# Fitting a Minibinder to FabZ

How do you grip a greasy surface that has polar groups scattered through it? Covering hydrocarbon is usually favorable, but a polar group cut off from water needs a new hydrogen-bonding partner. That is the problem at this site on FabZ, the 3-hydroxyacyl-[acyl-carrier-protein] dehydratase of Idiomarina loihiensis.

Target sequence: MKITESGFDIQGVLDLLPHRYPFLLIDRVIETNSKDSLHAIKNVTFNEPMFNGHFPAKPIFPGVLLLEAIAQACGLLGFKITESKKNANDLYLFAGIDNARFKRQVIPGDTVDFFVTFEKERRGIWKFTGRAEVDGDVACTAEIICARREV

Starting binder: GLSEKARKKIEKNLRIFEEIYMPAIRMVEAIIATGDEKAIKEGIKAFFQFRKEMGERYGVSLFYFVAEDAENQ

Computed backbone of the complex, before any changes:
């Protein structure tokens, strides 16, 4: 999927997220309004390190890593939301995941679309919702909670 | 060399991924496969708490917004 005017490539992701190989799971941001929504993607390929042993007869992208990728996309949205604020030194920590649902397996050859939405902030607690889709079918949904300082 | 610090960080990351992170992933994936909603909720919670502790203990950048290991120290 092509990057829109508000999106960015892998270098833009690396500039915002601290994750590096092999923990970084987001390849591209397709678009964001920098306010409450972001669309990102990951291409799942067979030569990724989690497929060394998971599972030799049936390679399946781990469901918990779909959750991790959703959370990384939420982090990207959080950075985009805060870019326009004076408090550039704020730190945002992952605090939790709620209501995780897994609806289909993801396998090598899939492109996963991540759609994340900022829902609300109160006293430094940020709440997001997110989903992962493959070919328009929902694979995973979750609610992501982050804290703006160590909580 | 110029990128020697970066290369050592990637080697450390890969070792932690294979030796520590992947066993935890396999454990929680087995729980997810049970379909037991309560067990899955607790397994996911435990996995992400463990991941947080790993990031703090080994200096691996696993947090979404938190500053990385002191830039290539």
């Amino acid at each position: 999927m092509k990057i829109t005017e508000s999106g960015f490539d892998i270098q833009g992701v690396l500039d915002l997220l601290p994750h590096r190989y092999p923990f970084l799971l987001i390849d591209r941001v397709i678009e964001t309004n920098s306010k409450d929504s972001l669309h990102a993607i990951k291409n799942v390929t067979f030569n990724e390190p989690m497929f060394n042993g998971h599972f030799p007869a049936k390679p399946i992208f781990p469901g918990v890593l779909l959750l991790e990728a959703i959370a990384q996309a939420c982090g990207l949205l959080g950075f985009k939301i805060t870019e326009s604020k004076k408090n550039a030194n704020d730190l945002y920590l992952f605090a939790g995941i709620d209501n995780a649902r897994f609806k289909r397996q993801v396998i090598p050859g899939d492109t996963v679309d991540f759609f994340v939405t900022f829902e609300k902030e109160r006293r430094g607690i940020w709440k997001f919702t997110g989903r992962a889709e493959v070919d328009g079918d929902v694979a995973c949904t979750a609610e992501i909670i982050c804290a703006r300082r160590e909580v | 060399g110029l990128s020697e610090k970066a290369r050592k960080k990637i080697e450390k990351n890969l070792r932690i991924f294979e030796e520590i992170y992947m066993p935890a992933i396999r454990m929680v994936e087995a729980i997810i496969a049970t379909g037991d909603e309560k067990a899955i909720k607790e397994g996911i919670k435990a996995f992400f708490q463990f991941r947080k502790e790993m990031g703090e203990r080994y200096g691996v950048s696993l947090f979404y917004f938190v500053a990385e290991d002191a830039e290539n120290q």

The 73-residue binder meets the target with two helices and a trailing loop. Every structure and binding effect here is computed, and none is measured. Each trial mutates the baseline, meaning the best design so far. Mutations are always in the binder, and FabZ residues are marked as the target's.

## The first helix and the loop

Q: What is the predicted effect of Arg26→Met, Ile32→Ala and Phe65→Tyr on affinity?

A: Predicted affinity decreases. In the first helix, Met26 picks up target His54 and Phe55, but Ala32 loses target Phe102. The binder shifts, and the loop's Tyr65 trades target Gly75, Gly78, Phe79 and Tyr92 for Leu93, Phe94 and Ala95. The added hydroxyl may suit the old nonpolar patch poorly.

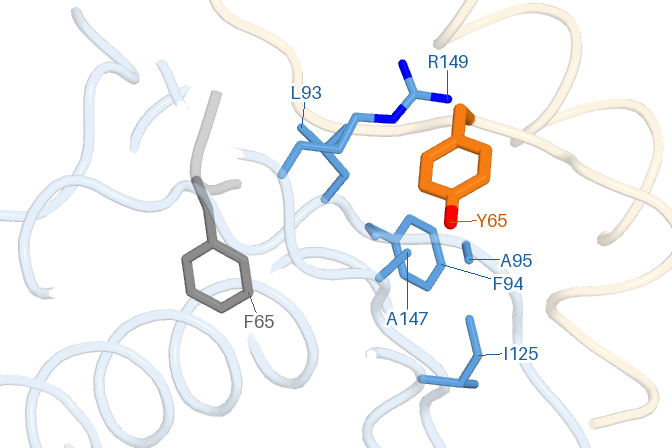
Phe65→Tyr near target Leu93, Phe94 and Ala95, with the old binder overlaid on the new pose (old side chain gray, new one orange, target residues blue). Throughout, dashed lines are the polar contacts of just the one model drawn; a bond that most other predictions lack is treated as absent in the text.

Q: In what direction, if any, would Glu29→Gln and Val66→Ser move predicted binding?

A: Sharply downward, in the model. Glu29, in the first helix, rests on target Pro62 and hydrogen-bonds to the backbone of target Gly63 and Val64. Gln29 keeps the Gly63 bond but turns toward target His54 and Phe55 as the binder shifts. Val66 had only grazed the target, so the lost carboxylate is the likelier cause.

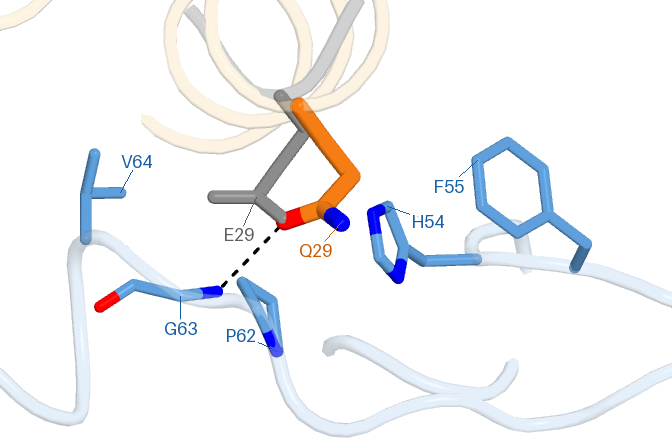
Glu29→Gln beside target His54, Phe55, Gly63 and Val64.

Q: Is the variant with Leu14→Phe and Glu29→Ile predicted to be the better binder?

A: No, it is predicted to be far worse, and no reliable complex emerges. Isoleucine cannot make Glu29's hydrogen bonds, while phenylalanine adds bulk where Leu14 met target Tyr21. Either could be responsible.

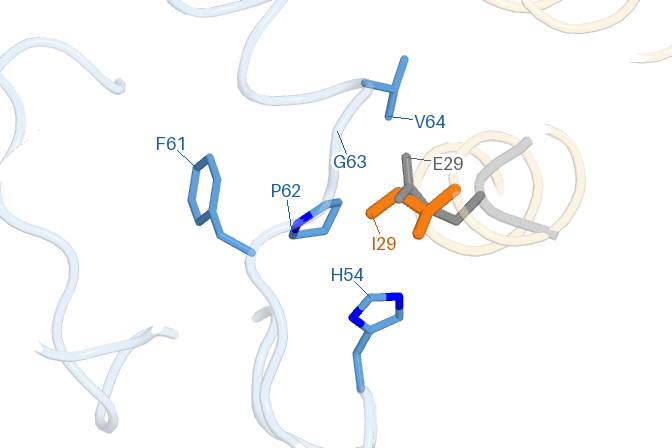
Glu29→Ile, overlaid on the earlier pose, near target Pro62, Gly63 and Val64.

Q: Does the prediction class Asn13→Phe with Phe65→Glu as affinity-enhancing, affinity-reducing or neutral?

A: Affinity-reducing, as modelled. Phe13 still lies against target Phe23 but lacks Asn13's hydrogen bond to the backbone of target Tyr21. Glu65 gives up the ring's nonpolar contacts and only brushes target Leu93, plausibly because a charge is costly to bury there.

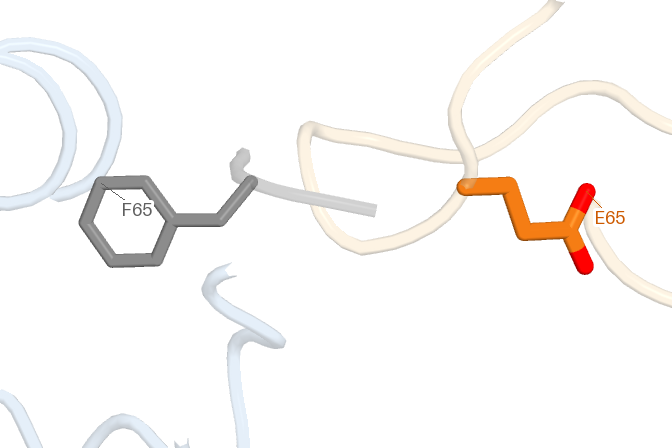
Phe65→Glu, with the old binder overlaid on the new pose and no target residue close enough to draw.

## Across both helices and into the loop

Q: How do Glu29→Lys and Ile44→Val affect computed affinity?

A: Computed affinity falls steeply, with no dependable binding geometry. Lysine reverses the charge at position 29 and cannot accept hydrogen bonds from backbone NH groups. Valine shortens a second-helix side chain that touched target Leu67, Ile97 and Phe102, a much milder chemical change.

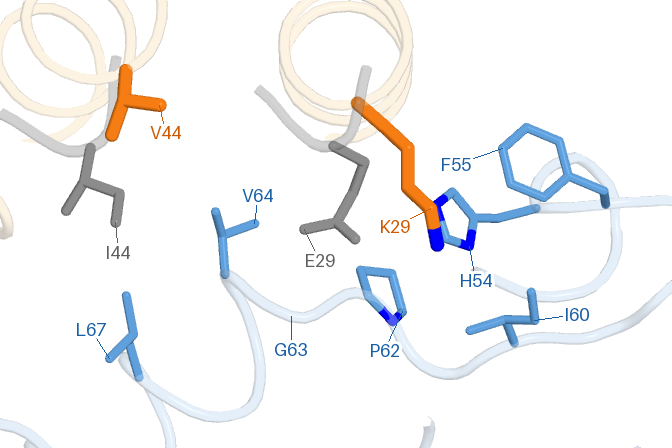
Glu29→Lys and Ile44→Val among target Pro62, Gly63, Val64 and Leu67.

Q: Which way, if at all, do Ile44→Leu and Val66→Ile move modelled binding?

A: Modelled binding stays about where it was. Leu44 keeps target Leu67 and Phe102 but drops Ile97. The pose shifts, and Ile66 pairs its backbone with target Phe94, while binder Tyr64 leaves target His19 and Gln72. Gains and losses may cancel.

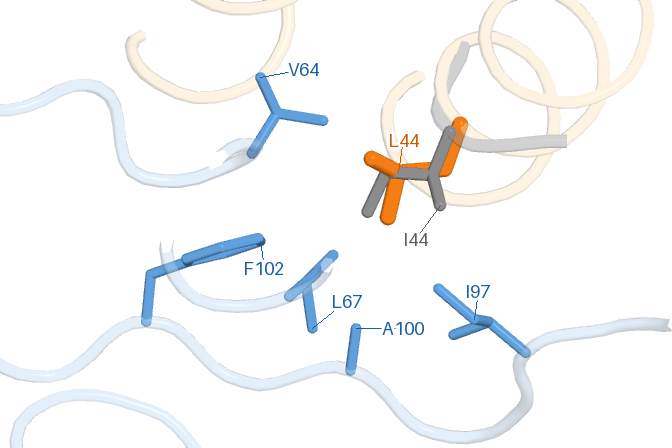
Ile44→Leu near target Leu67, Ile97 and Phe102.

Q: Is a better binder expected from Asn13→Ile and Val28→Gly?

A: No, a much poorer one is expected, and the model cannot place it with confidence. Ile13 has no amide to offer the backbone of target Tyr21. Gly28 removes the side chain that covered target Val64, and glycine may also loosen the first helix.

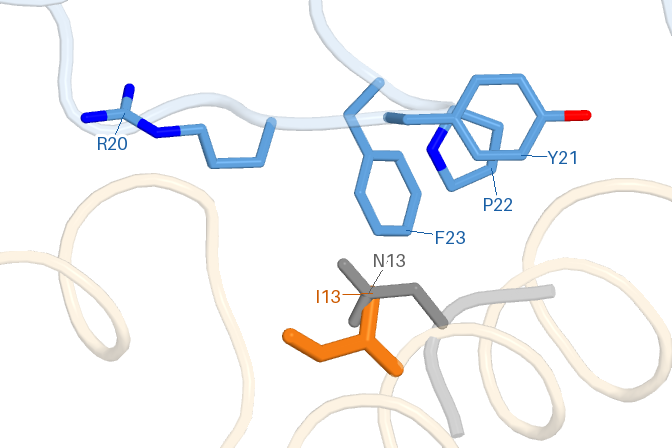
Asn13→Ile beside target Tyr21, Pro22 and Phe23.

Q: Is Ile44→Leu with Ser61→Leu predicted to enhance affinity, reduce it or be neutral?

A: The prediction is neutral. Leu44 again holds target Leu67 and Phe102 without Ile97, which suggests that this last contact is dispensable. In the loop, Ser61 sat against target Pro18, whereas the larger Leu61 merely skims target His19.

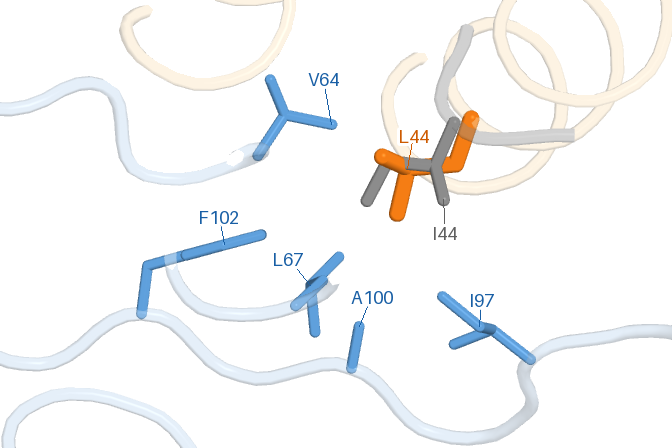
Ile44→Leu with target Val64, Leu67, Ile97 and Phe102.

Q: What do Ile44→Val, Phe63→Tyr and Tyr64→Met do to predicted affinity?

A: They have no discernible effect on predicted affinity. Val44 still reaches target Leu67 and Phe102, pointing to Lys29 as the trouble in the earlier pairing. Tyr63 loses its hold on target Leu93. Met64 keeps target His19, Gln72 and Phe94 but gives up Ala71 and the hydrogen bond to target Glu68, which therefore looks optional.

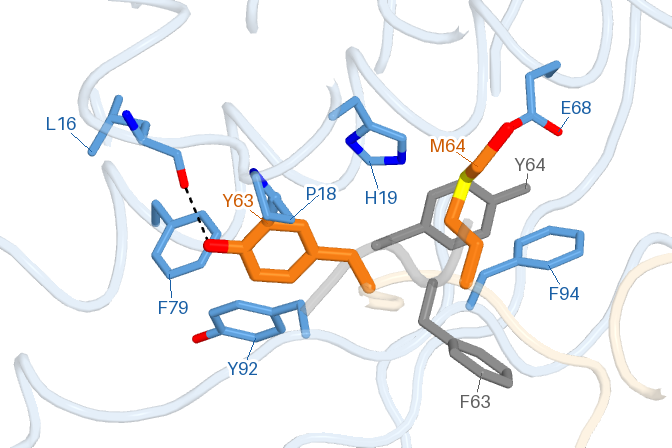
Tyr64→Met and Phe63→Tyr near target His19, Glu68 and Phe94, with the old binder overlaid on the new pose.

Q: Where do Ile32→Pro and Phe48→Tyr take computed binding?

A: Far downward, with no trustworthy computed complex. Proline may disrupt the first helix where Ile32 met target Phe102. Phe48, on the second helix, nestles among target Val64, Leu67, Glu68, Phe94 and Ile97, where a hydroxyl might not fit. The trial cannot separate these explanations.

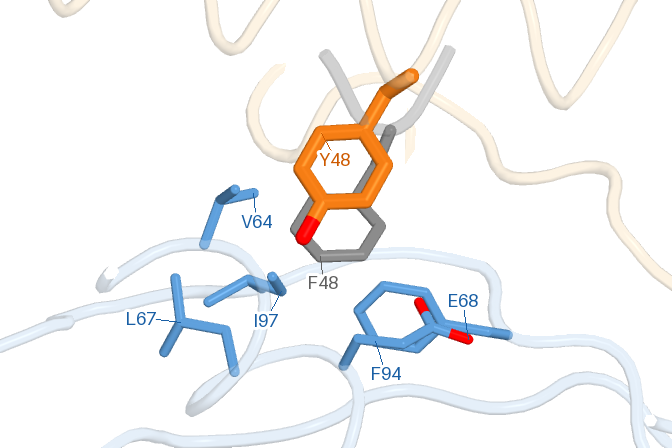
Phe48→Tyr among target Val64, Leu67, Glu68, Phe94 and Ile97.

## The loop beside target His19

Q: Do Phe63→Asn and Glu68→Lys make a better predicted binder?

A: Yes, it is predicted to be better, and it becomes the baseline. Asn63 keeps the contact with target Leu93, and its backbone now hydrogen-bonds to target His19. Binder Glu68 had no lasting contact, and Lys68 only grazes target Ala88 and Asn89. A better-seated loop could explain the gain, though the charge reversal may contribute.

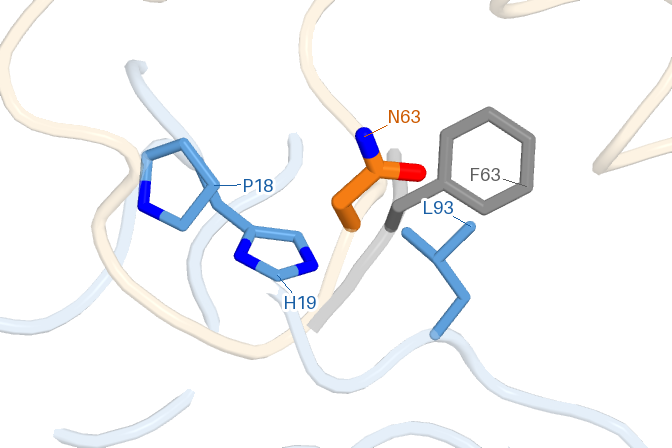
Phe63→Asn beside target Pro18, His19 and Leu93.

Q: How does the model classify Leu62→Phe with Phe65→Leu: enhancing, reducing or neutral?

A: As neutral for predicted affinity. Phe62 keeps Leu62's contact with target Phe23 and its backbone bond to target His19, though Asn63's bond to His19 disappears. Leu65 retains target Phe79 and Tyr92 while losing Gly75 and Gly78. Position 65 apparently need not be aromatic.

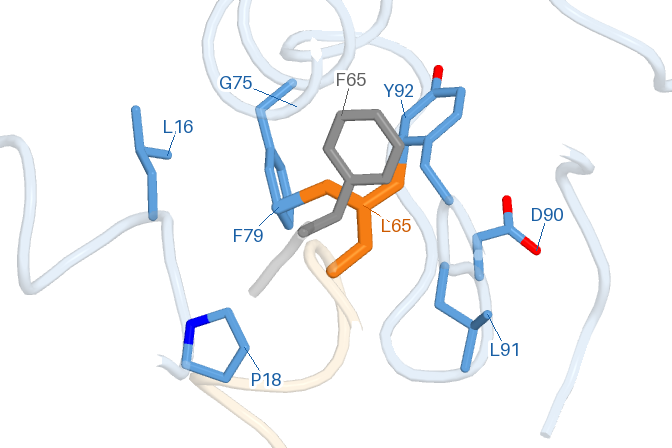
Phe65→Leu near target Gly75, Phe79 and Tyr92.

Q: What effect are Ser61→Pro and Tyr64→Pro expected to have on affinity?

A: Expected affinity increases, and both prolines join the baseline. Pro61 stays on target Pro18. Pro64 keeps target His19, Ala71 and Gln72 but releases Glu68 and Phe94. Asn63 loses its bond to target His19, while neighboring Phe65 leaves target Gly78 and gains Cys74, Phe94 and Phe128. Proline restricts the backbone, so the pair may hold the loop in a shape that seats the ring deeper.

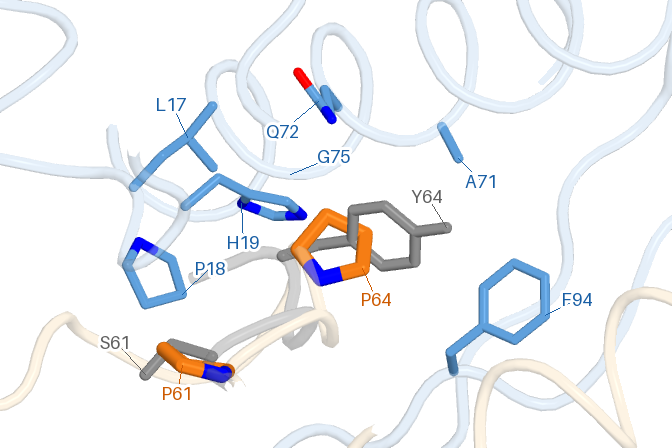
Tyr64→Pro and Ser61→Pro beside target Pro18, His19, Ala71 and Gln72.

Q: In which direction, if any, do Ile44→Leu and Asn63→Ala shift predicted binding?

A: Predicted binding moves downward. Leu44 adds target Val64 to its partners. Asn63 touched the target only lightly and Ala63 does even less, yet Leu62 loses its bond to target His19, and Pro64 loses target His19 and Gln72. Since Leu44 was tolerated before, Asn63 probably helps position the loop.

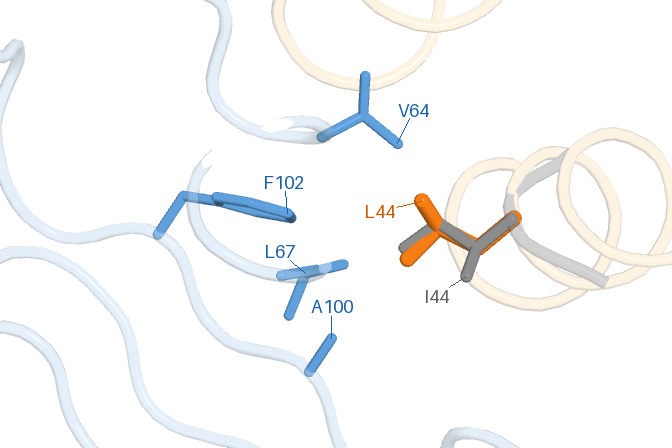
Ile44→Leu near target Val64, Leu67 and Phe102.

Q: Is the variant with Asn13→Thr and Phe65→Trp modelled as the better binder?

A: No, it is modelled as worse. Thr13 keeps target Phe23 but misses the backbone of target Tyr21. Trp65 retains target Gly75, Tyr92, Phe128 and Cys146 and bonds backbone to backbone with Tyr92, but loses Cys74, Phe94 and Ile144. Leu62 and Pro64 also let go of target His19, so the larger ring may be displacing the loop.

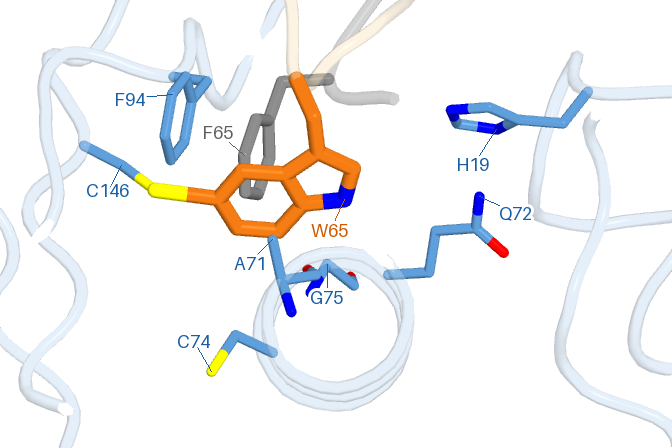
Phe65→Trp among target Cys74, Gly75, Phe94 and Cys146, with the old binder overlaid on the new pose.

## The helix faces and their surroundings

Q: Are Phe17→Val, Glu29→Met and Asn63→Val together predicted to be enhancing, reducing or neutral?

A: Strongly affinity-reducing, by prediction. In the first helix, Val17 keeps target Pro22 and Phe23 but falls short of Pro49 and Met50. Met29 lies against target Pro62, Gly63 and Val64 without the hydrogen bonds. The binder shifts, and Val63 gains target Ala71 and Phe94, including a backbone bond to the latter, which evidently does not compensate.

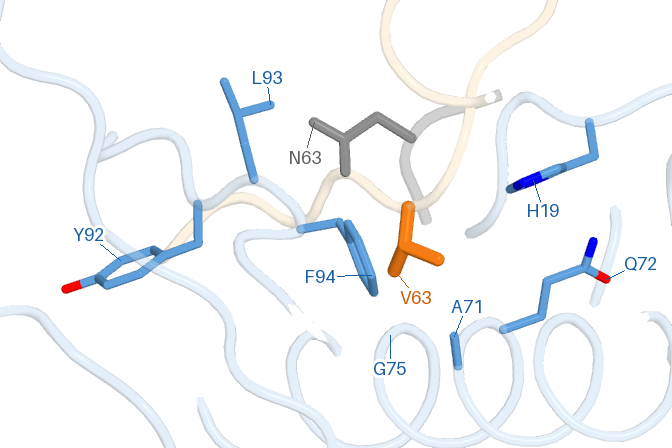
Asn63→Val near target His19, Ala71 and Phe94.

Q: What happens to computed affinity with Ile10→Ala, Ile25→Val and Arg51→Gln?

A: Computed affinity rises, and this is the new baseline. Ala10 largely withdraws from target Tyr21, and Val25 keeps target Pro62, Val64 and Leu65. On the second helix, Gln51 replaces a salt bridge to target Glu68 with a hydrogen bond. Binder Leu14 moves from target Tyr21 to Pro49, and Met54 reaches target Phe23. Smaller side chains may let the helices settle, but no single mutation can take the credit.

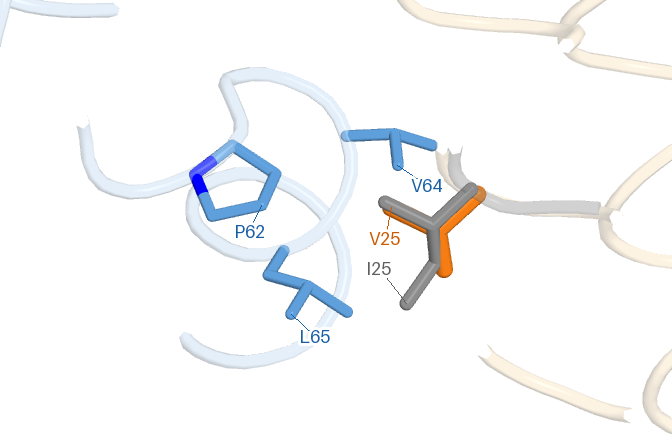
Ile25→Val against target Pro62, Val64 and Leu65.

Q: Do Phe17→Ile and Gln73→Tyr move modelled binding up, down or not at all?

A: Modelled binding drops a long way. Like valine before it, Ile17 keeps target Pro22 and Phe23 but loses Pro49 and Met50. Nearby, Asn13 loses its contacts and Leu14 leaves target Pro49. Position 73 makes no steady contact before or after, so the missing ring is the probable cause.

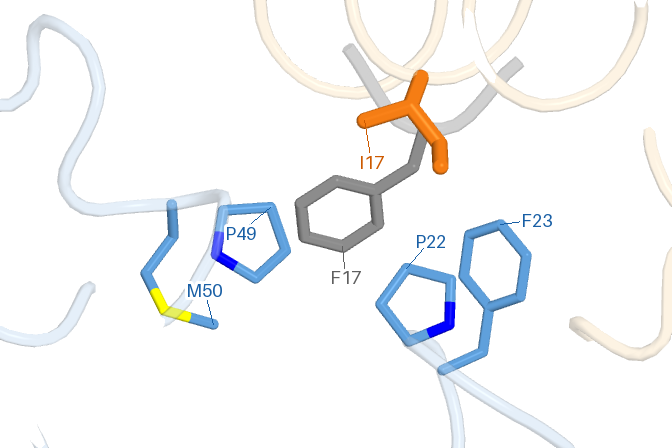
Phe17→Ile near target Pro22, Phe23, Pro49 and Met50.

Q: Are Glu29→Pro and Gln73→His predicted to give the better binder?

A: No, the prediction is far worse. Pro29 touches target Phe55 instead of bonding to the backbone of target Gly63 and Val64, and it may distort the helix. Binder Phe48 also loses target Val64. His73, like Gln73, makes no lasting contact, which again implicates position 29.

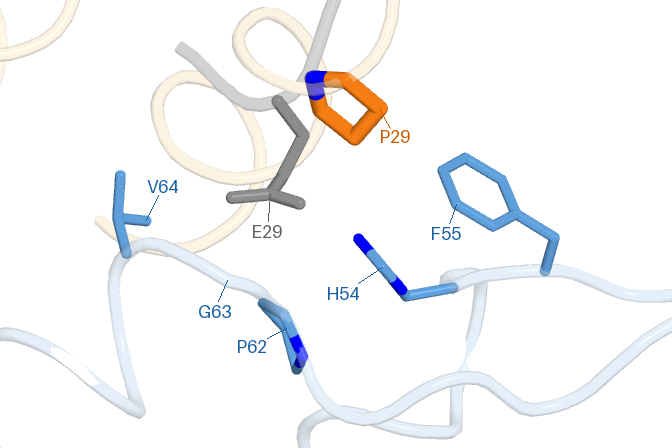
Glu29→Pro near target Phe55, Pro62, Gly63 and Val64.

## What this site asks of a binder

The best design carries Ile10→Ala, Ile25→Val, Arg51→Gln, Ser61→Pro, Phe63→Asn, Tyr64→Pro and Glu68→Lys. It is predicted to bind far better than the starting design, with a confidently modelled interface.

Final binder: GLSEKARKKAEKNLRIFEEIYMPAVRMVEAIIATGDEKAIKEGIKAFFQFQKEMGERYGVPLNPFVAKDAENQ

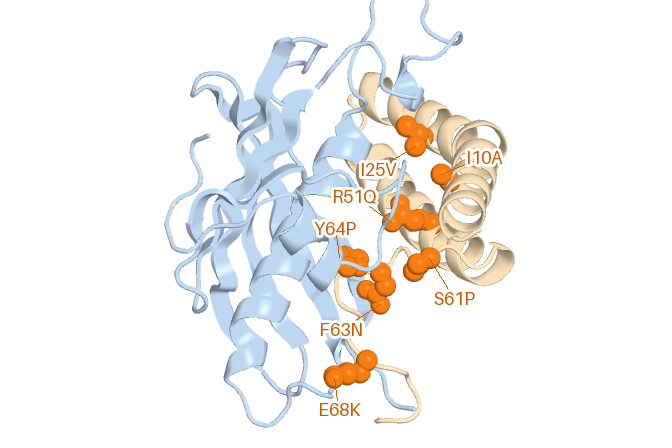
The final complex, with the target pale blue, the binder pale orange and side chains that differ from the start as orange spheres.

The predictions favor polar side chains where the target offers backbone: Glu29 at target Gly63 and Val64, and Asn13 at target Tyr21. Every variant replacing either fared worse, although each carried other mutations too.

Around these, they favor well-fitted hydrocarbon. Phe17 spans target Pro22, Phe23, Pro49 and Met50, a reach that valine and isoleucine lack. Val25, Val28, Ile32 and Phe48 cover the patch around target Val64 and Phe102, while position 44 tolerates isoleucine, leucine or valine. Neutral Gln51 appears sufficient opposite target Glu68.

In the loop, the predictions favor prolines at 61 and 64, Asn63 bonded to the backbone of target Tyr92, and a nonpolar side chain of moderate size at 65, with phenylalanine reaching target Phe94 and Phe128. They argue against tyrosine, tryptophan or glutamate at 65, against proline or glycine in the first helix's contact face, and against trading a hydrogen bond to the target's backbone for extra grease.